# Minibinder changes at the surface of urease subunit gamma

The target was urease subunit gamma from Pseudomonadota.

Target sequence: MDLRPFPFPLRQRGELLVDPRVEPRARLARGVKLNHPEAIALITDYVVEGARDGRSVADLMQAGAHVITKDQCMDGIPEMIHDVQVEATFPDGTKLVTVHHPIR

Starting minibinder: MIEIPEEEIDYAFEAAKEEAKERGEGEVTREFTEWFLQEFYENPDDPDPNYYFDDPDLFAQVQFTSLRNWLKQQ

Folding the sequences together gives this model.
Amino acid sequence: MDLRPFPFPLRQRGELLVDPRVEPRARLARGVKLNHPEAIALITDYVVEGARDGRSVADLMQAGAHVITKDQCMDGIPEMIHDVQVEATFPDGTKLVTVHHPIR
Amino acid sequence: MIEIPEEEIDYAFEAAKEEAKERGEGEVTREFTEWFLQEFYENPDDPDPNYYFDDPDLFAQVQFTSLRNWLKQQ
């Protein structure tokens, strides 16, 4: 079995596969509109880190819907993303956090 | 929008199918994979940017959240 296949892009599998400049939080800080995978990644990471910090599922479900606004995303992105479901590890175990209508 | 080489789509499609089976996710089609890759390349403020998830688990979670939402549209 190959180690986890690297999905993007074959021509950039080398050095660009670890380029930290393409981090959604850094792009958001510069005022760059997020694309579809960036928006999901940012919300997912927010929940994952919040879980590691011991925040409750209920808190993260609510707060996750306030991480980014539709003005921070490319046109059409908010409508594509109905839910973000995150498998997150809390101090007391792994739980599923679902953020409903995450981009407002 | 950039043209994505067929080889890249094929590679991502096979990888996504394998990962989906392992995770118990829904059906991955080549059409989904091509759409998902196109979304990665949609970057209005950087005409030739590539971004990377250097965390395979984060990438998997993004991909399969995307799949679940895409399947709801079908």

All structures and outcomes here were predicted by a model rather than measured, and real binding may differ.

## Helix 3 and the residues leading into it

The first mutant, E39D/Y52H/F53I, was predicted to bind far worse than the starting design, which remained the template (the best design so far). Binder Glu39 had rested against target His36, Tyr52 against target Leu17 and Asp19, and Phe53 against target Pro37 and Ala41. With all three side chains smaller, the binder could not be placed reliably. Lost packing was a plausible cause, but no single change could be blamed.

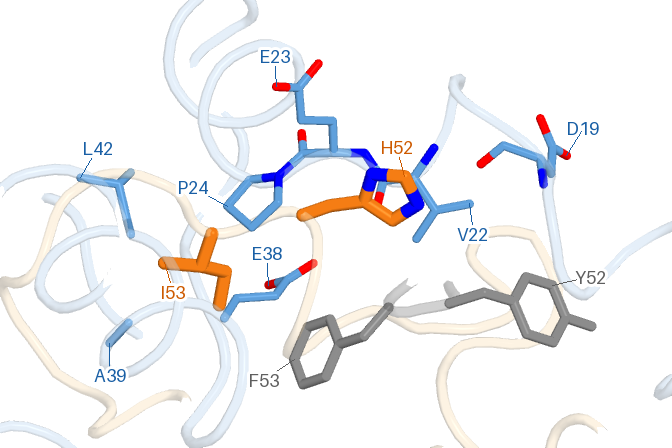
Y52H and F53I overlaid on the template's pose near target Asp19, Val22 and Glu38, with old side chains gray, new ones orange and target residues blue. Dashes in these pictures mark polar contacts in a single prediction; the text counts only contacts that most of the models share.

With T65Q, in helix 3, computed binding went down sharply. Binder Thr65 had packed against target Ile40 and Val84 and hydrogen-bonded to the backbone of target Gln85. Glutamine kept these contacts and added a hydrogen bond to target Thr44, but the binder shifted, and its Gln61 lost a bond to the target Glu87 backbone. The longer side chain probably fitted only at its neighbours' expense.

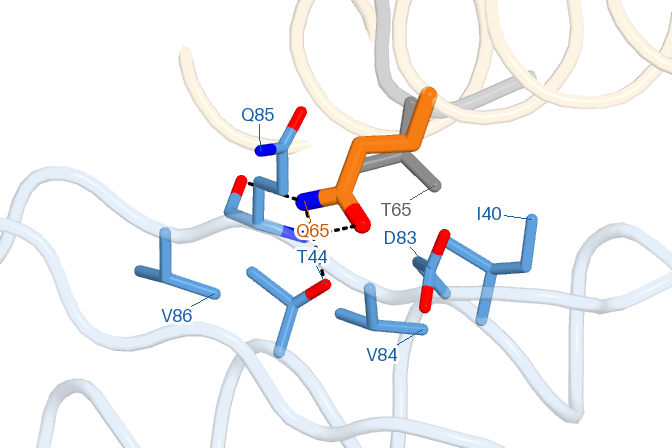
T65Q among target Ile40, Thr44, Val84 and Gln85.

K72R, near the end of helix 3, was predicted to bind worse. Arginine preserved the lysine's salt bridge to target Asp83 and also leaned on target His82. Contacts farther away came and went, with binder Glu42 leaving target Met74, but nothing clearly explained the decline.

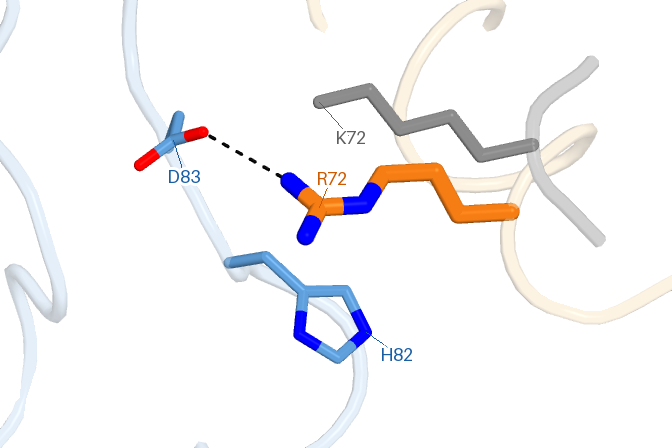
K72R beside target His82 and Asp83.

Computed binding fell steeply for L37K/L58G/V62L. Binder Leu37 had made no lasting contact, whereas Leu58 had touched target Thr44 and Val62 had nestled among target Pro37, Ile40 and Ala41. No dependable pose emerged. Glycine removes packing and tends to weaken helices, and leucine needs more room than valine, so either could have contributed.

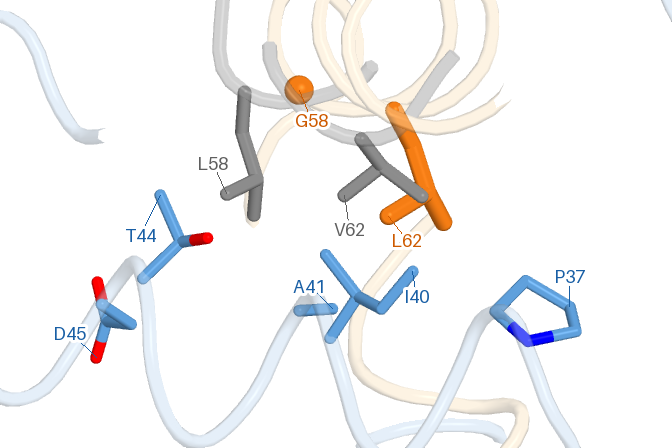
V62L and L58G overlaid on the template's pose near target Pro37, Ile40, Ala41 and Thr44.

## The long loop and the surrounding helices

E42K/D46P/P47S raised computed binding and became the template. Binder Lys42, like the glutamate before it, made a backbone hydrogen bond to target Asn35 and lay against target Met74. Binder positions 46 and 47 had no persistent contact before or after. The gains were nearby in the loop: binder Asp48 formed salt bridges with target Arg27 and Arg30, and binder Pro44 reached target Val32. Together, the changes may have reshaped the loop to present Asp48 to this basic patch.

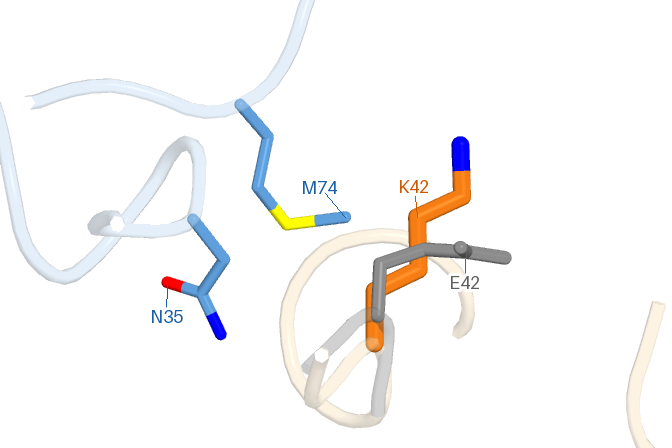
E42K beside target Asn35 and Met74.

The mutant E8P/Y11K/P44V was predicted to bind much worse than this new template. In helix 1, binder Glu8 had grazed target Leu10 and binder Tyr11 had covered target Pro9, while the loop's Pro44 had sat against target Val32, Lys33 and Met74. The mutant's placement was uncertain. A proline in a helix, a lost aromatic ring and a loosened loop were all possible causes.

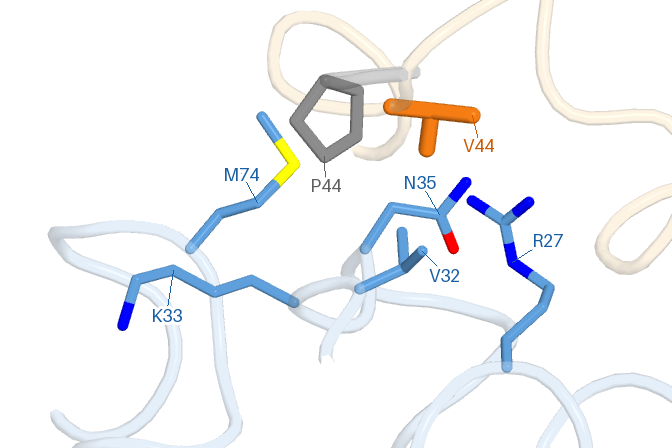
P44V overlaid on the template's pose near target Val32, Lys33 and Met74.

On this template, K72R left computed binding about the same and was not kept. Arginine again held the salt bridge to target Asp83 and added packing against target His82. That extra contact had now brought no predicted benefit in either background.

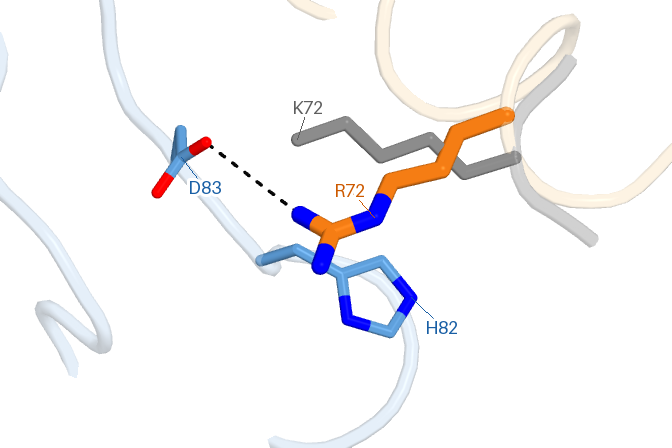
K72R with target His82 and Asp83.

V62F sent computed binding far down. Binder Val62 had fitted against target Pro37, Ile40 and Ala41, and with phenylalanine there the model found no convincing complex. Both side chains are hydrophobic, so this lone change suggested a limit on size or shape: the ring probably held helix 3 away from the target.

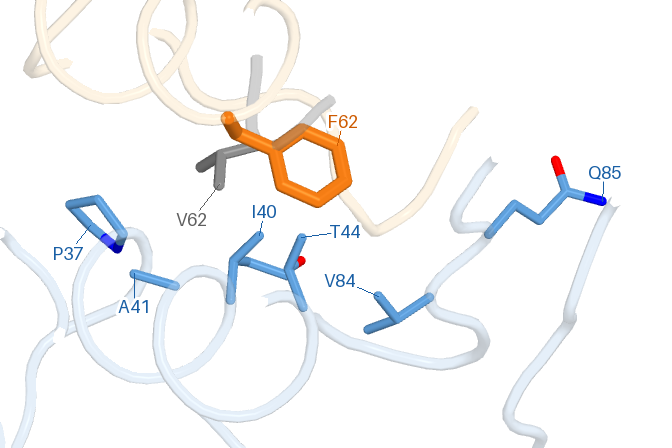
V62F among target Pro37, Ile40, Ala41 and Thr44.

Y11M/D55I/Q61V was predicted to bind far worse. Binder Tyr11 had packed against target Pro9, binder Asp55 had no regular partner, and binder Gln61 had touched target Glu87 and hydrogen-bonded to its backbone. A valine side chain cannot make such a bond, but without a trustworthy pose its share of the loss stayed unknown.

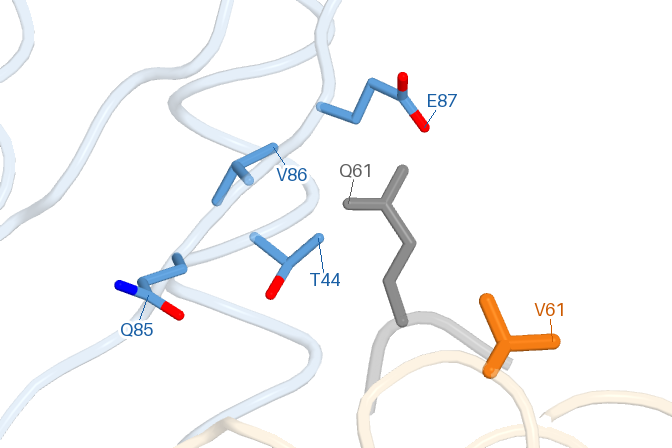
Q61V overlaid on the template's pose near target Thr44, Gln85 and Glu87.

## Helix 1, helix 2 and the polar contacts

Computed binding went up with A12S, which was carried forward in the template. Binder Ala12, in helix 1, had packed against target Pro7, whereas serine only brushed target Pro9. Hydrogen bonds from binder Arg68 to target Gln85 and from binder Gln73 to target His82 also disappeared. The contacts did not account for the improvement.

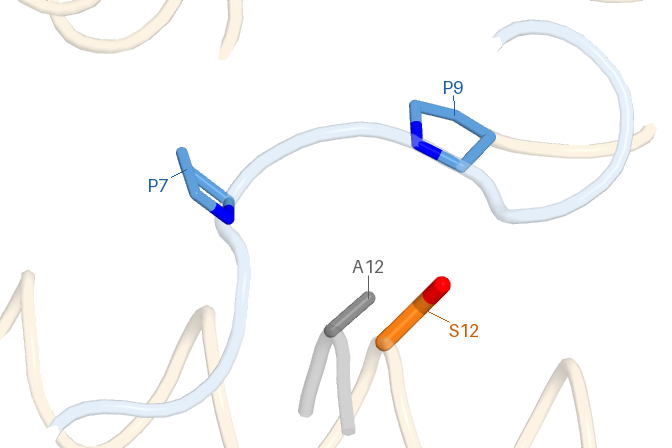
A12S near target Pro7 and Pro9.

For D48F/F64R/N69D, computed binding dropped a long way. Binder Asp48 had paired with target Arg27 and Arg30, and binder Asn69 had hydrogen-bonded to the backbone of target His82 and Asp83. Binder Phe64 had made no stable target contact. The mutant had no well-defined pose, perhaps because phenylalanine cannot form salt bridges and aspartate lacks the amide with which asparagine donates hydrogen bonds.

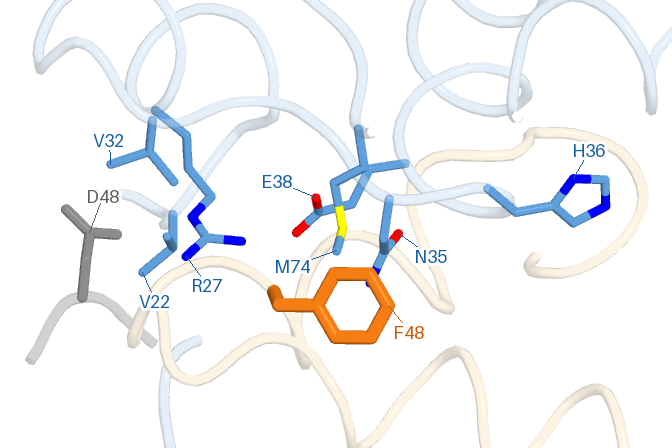
D48F overlaid on the template's pose near target Arg27, Val32 and Glu38.

N50D/N69D/K72R was predicted to bind much worse. At binder position 50, a hydrogen bond to target Arg27 gave way to contact with target Glu23, an acid beside an acid. Binder Asp69 bonded to target His36 instead of the His82 and Asp83 backbone, and binder Arg72 bonded to target His82 without the salt bridge to Asp83. The whole binder moved. Since K72R alone had cost less or nothing on earlier templates, the new aspartates were the likelier causes.

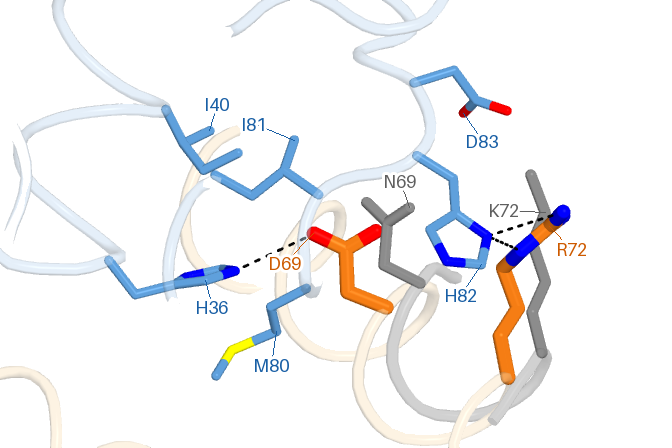
N69D and K72R near target His36, His82 and Asp83.

F40S, in helix 2, made little difference to computed binding, and the template kept phenylalanine. The ring had lain against target Pro9 and Pro37. Serine touched target Phe6 instead, in a shifted pose, and retained the backbone hydrogen bond to target Asn35. The ring therefore seemed dispensable, although a new contact between binder Tyr51 and target Pro20 may have compensated.

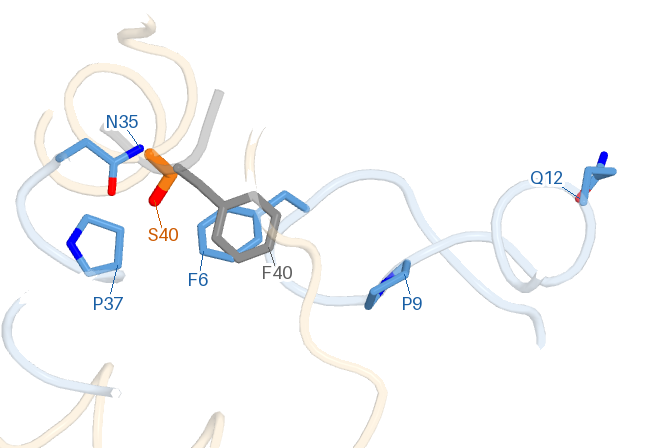
F40S among target Phe6, Pro9, Asn35 and Pro37.

S12Y/D48F/T65Q brought computed binding down heavily. Binder Tyr12 gained packing against target Phe8 and Pro9, and binder Gln65 again reached target Thr44. Binder Phe48 lay against target Arg27 and Glu38, but the aspartate's salt bridges were gone and the pose had moved. Added packing apparently could not offset the lost charge pairing, the longer residue at position 65, or both.

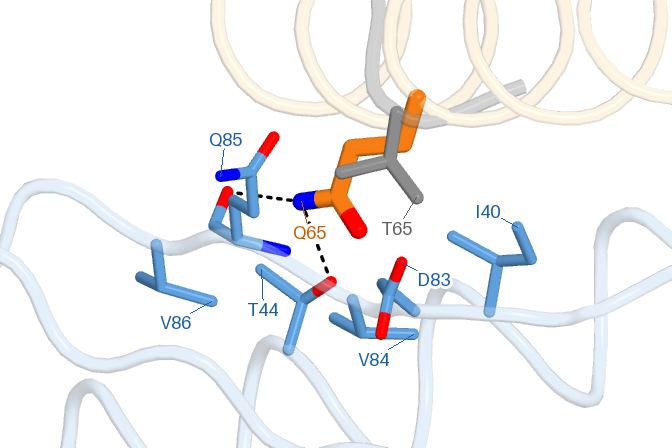
T65Q beside target Ile40, Thr44, Val84 and Gln85.

The mutant E8V/P49N/T65Q was also predicted to bind far worse. Binder Val8 packed against target Phe6 and Leu10, where glutamate had only skimmed Pro9. Binder Asn49 lost the backbone hydrogen bond that proline had made to target Arg27, while binder Gln65 stayed on target Ile40, Val84 and Gln85. The pose shifted, as in every mutant carrying T65Q, though losing the loop's rigid proline may also have mattered.

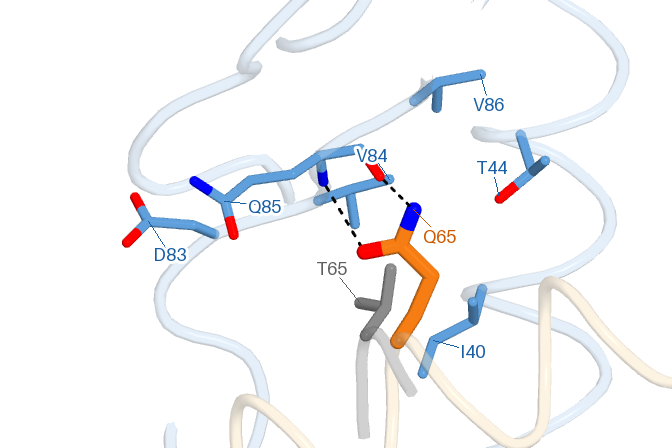
T65Q with target Ile40, Val84, Gln85 and Val86.

## The central packing surface and its rim

With F36M/E39R/Y51I, computed binding went down greatly. Binder Tyr51 had spread across target Val22, Glu23, Pro24, Glu38 and Ala41, of which isoleucine reached only Glu38. Binder Met36 lost the phenylalanine's contact with target Pro37. Binder Arg39 still touched target His36 and Met80, but neither it nor binder Phe40 kept a backbone bond to target Asn35. Reduced aromatic coverage and the lost bonds were both plausible causes.

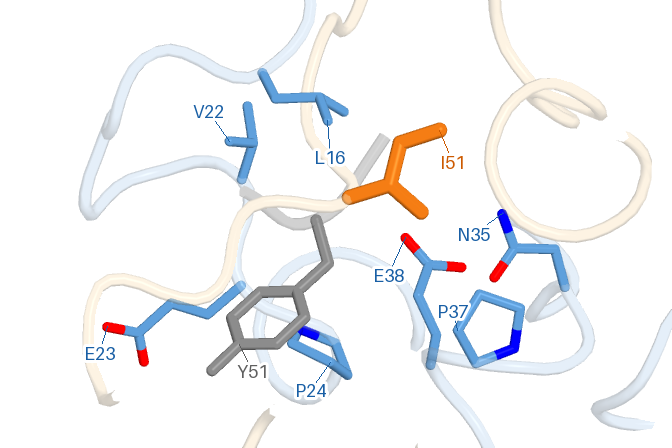
Y51I near target Val22, Glu23, Pro24 and Glu38.

P49E/D55I/V62W was predicted to bind far worse than the template. Binder Pro49 had made a backbone bond to target Arg27, binder Asp55 had no consistent contact, and binder Val62 had occupied the patch formed by target Pro37, Ile40 and Ala41. The model could not settle on a pose. Given the earlier V62F result, the bulky tryptophan was a natural suspect.

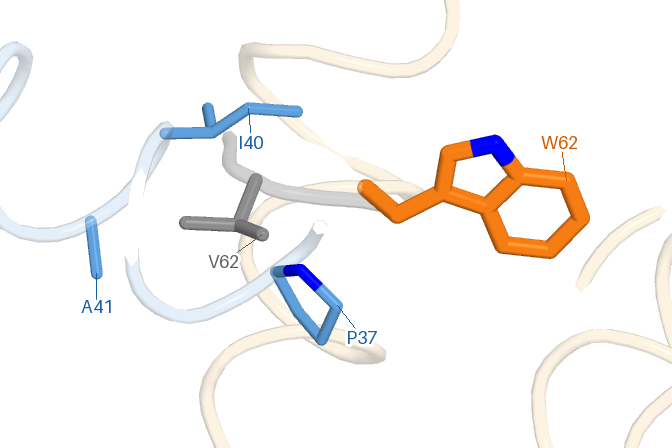
V62W overlaid on the template's pose at target Pro37, Ile40 and Ala41.

V62W alone also drove computed binding far down. The valine's packing against target Pro37, Ile40 and Ala41 gave way to no credible arrangement, so this change was sufficient for a large predicted loss. Every larger residue tried here had fared badly, consistent with crowding, although leucine was tested only alongside other changes.

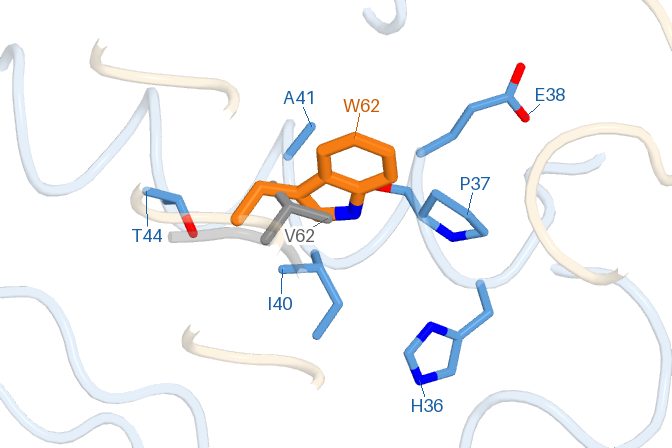
V62W among target His36, Pro37, Ile40 and Ala41.

Computed binding stayed roughly level with D54N/K72R/Q73L, which was not adopted. Binder Asn54 lost the aspartate's salt bridge to target Arg21, and binder Arg72 touched target His82 without pairing with Asp83. Binder Leu73 made only glancing contacts where glutamine had bonded to the backbone of target Glu79 and Met80. These polar contacts seemed to contribute little, perhaps because water competes well at an interface's edge.

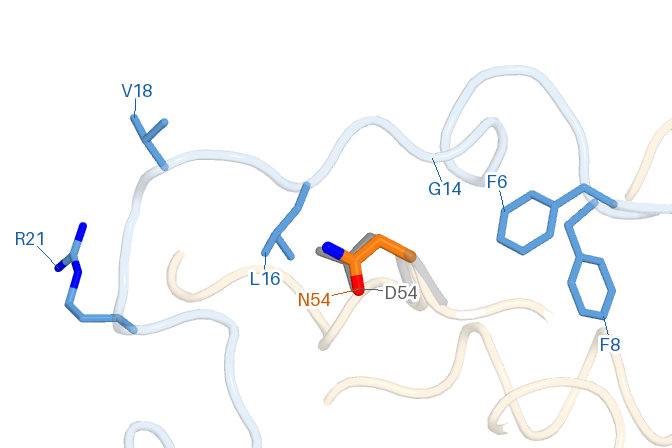
D54N near target Leu16, Val18 and Arg21.

## The interface as a whole

The best design carried A12S/E42K/D46P/P47S. It was predicted to bind far better than the starting design, and its interface was modelled with confidence.

Final sequence: MIEIPEEEIDYSFEAAKEEAKERGEGEVTREFTEWFLQEFYKNPDPSDPNYYFDDPDLFAQVQFTSLRNWLKQQ

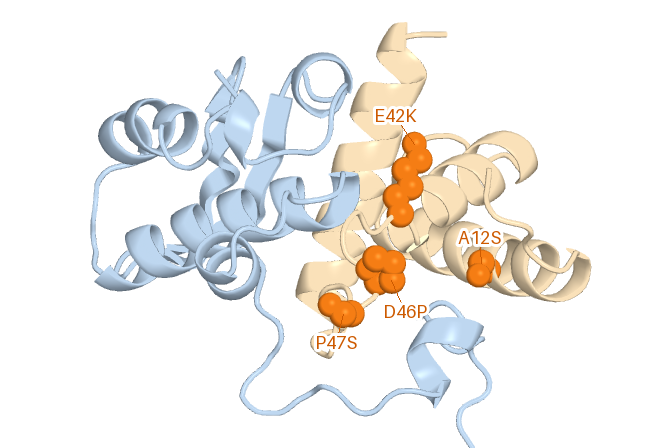
The final complex, with the target pale blue, the binder pale orange and side chains that differ from the start as orange spheres.

The predictions favored compact side chains where helix 3 met the target: valine at binder position 62 against target Pro37, Ile40 and Ala41, and threonine at binder position 65 against target Ile40, Val84 and the Gln85 backbone. Single changes supported both preferences.

On the less direct evidence of combined changes, they also favored an acidic binder residue 48 facing target Arg27 and Arg30, presented by a loop containing Lys42, Pro46 and Ser47. The same kind of evidence pointed to amides at binder positions 61 and 69 for the target backbone at Glu87, His82 and Asp83, and to aromatic rings at binder positions 51 and 53 for the surface around target Pro37, Glu38 and Ala41. Serine was preferred to alanine at binder position 12 for no evident reason, while binder positions 40, 54 and 73 tolerated the replacements tried.

The clearest things to avoid were extra bulk at binder position 62 and glutamine at 65. Mutants that removed the charge of binder Asp48, the amide of Asn69 or the loop's aromatic rings also had much lower computed binding. A new contact was no guarantee of a predicted gain, especially when it came with a shifted pose and the loss of existing contacts.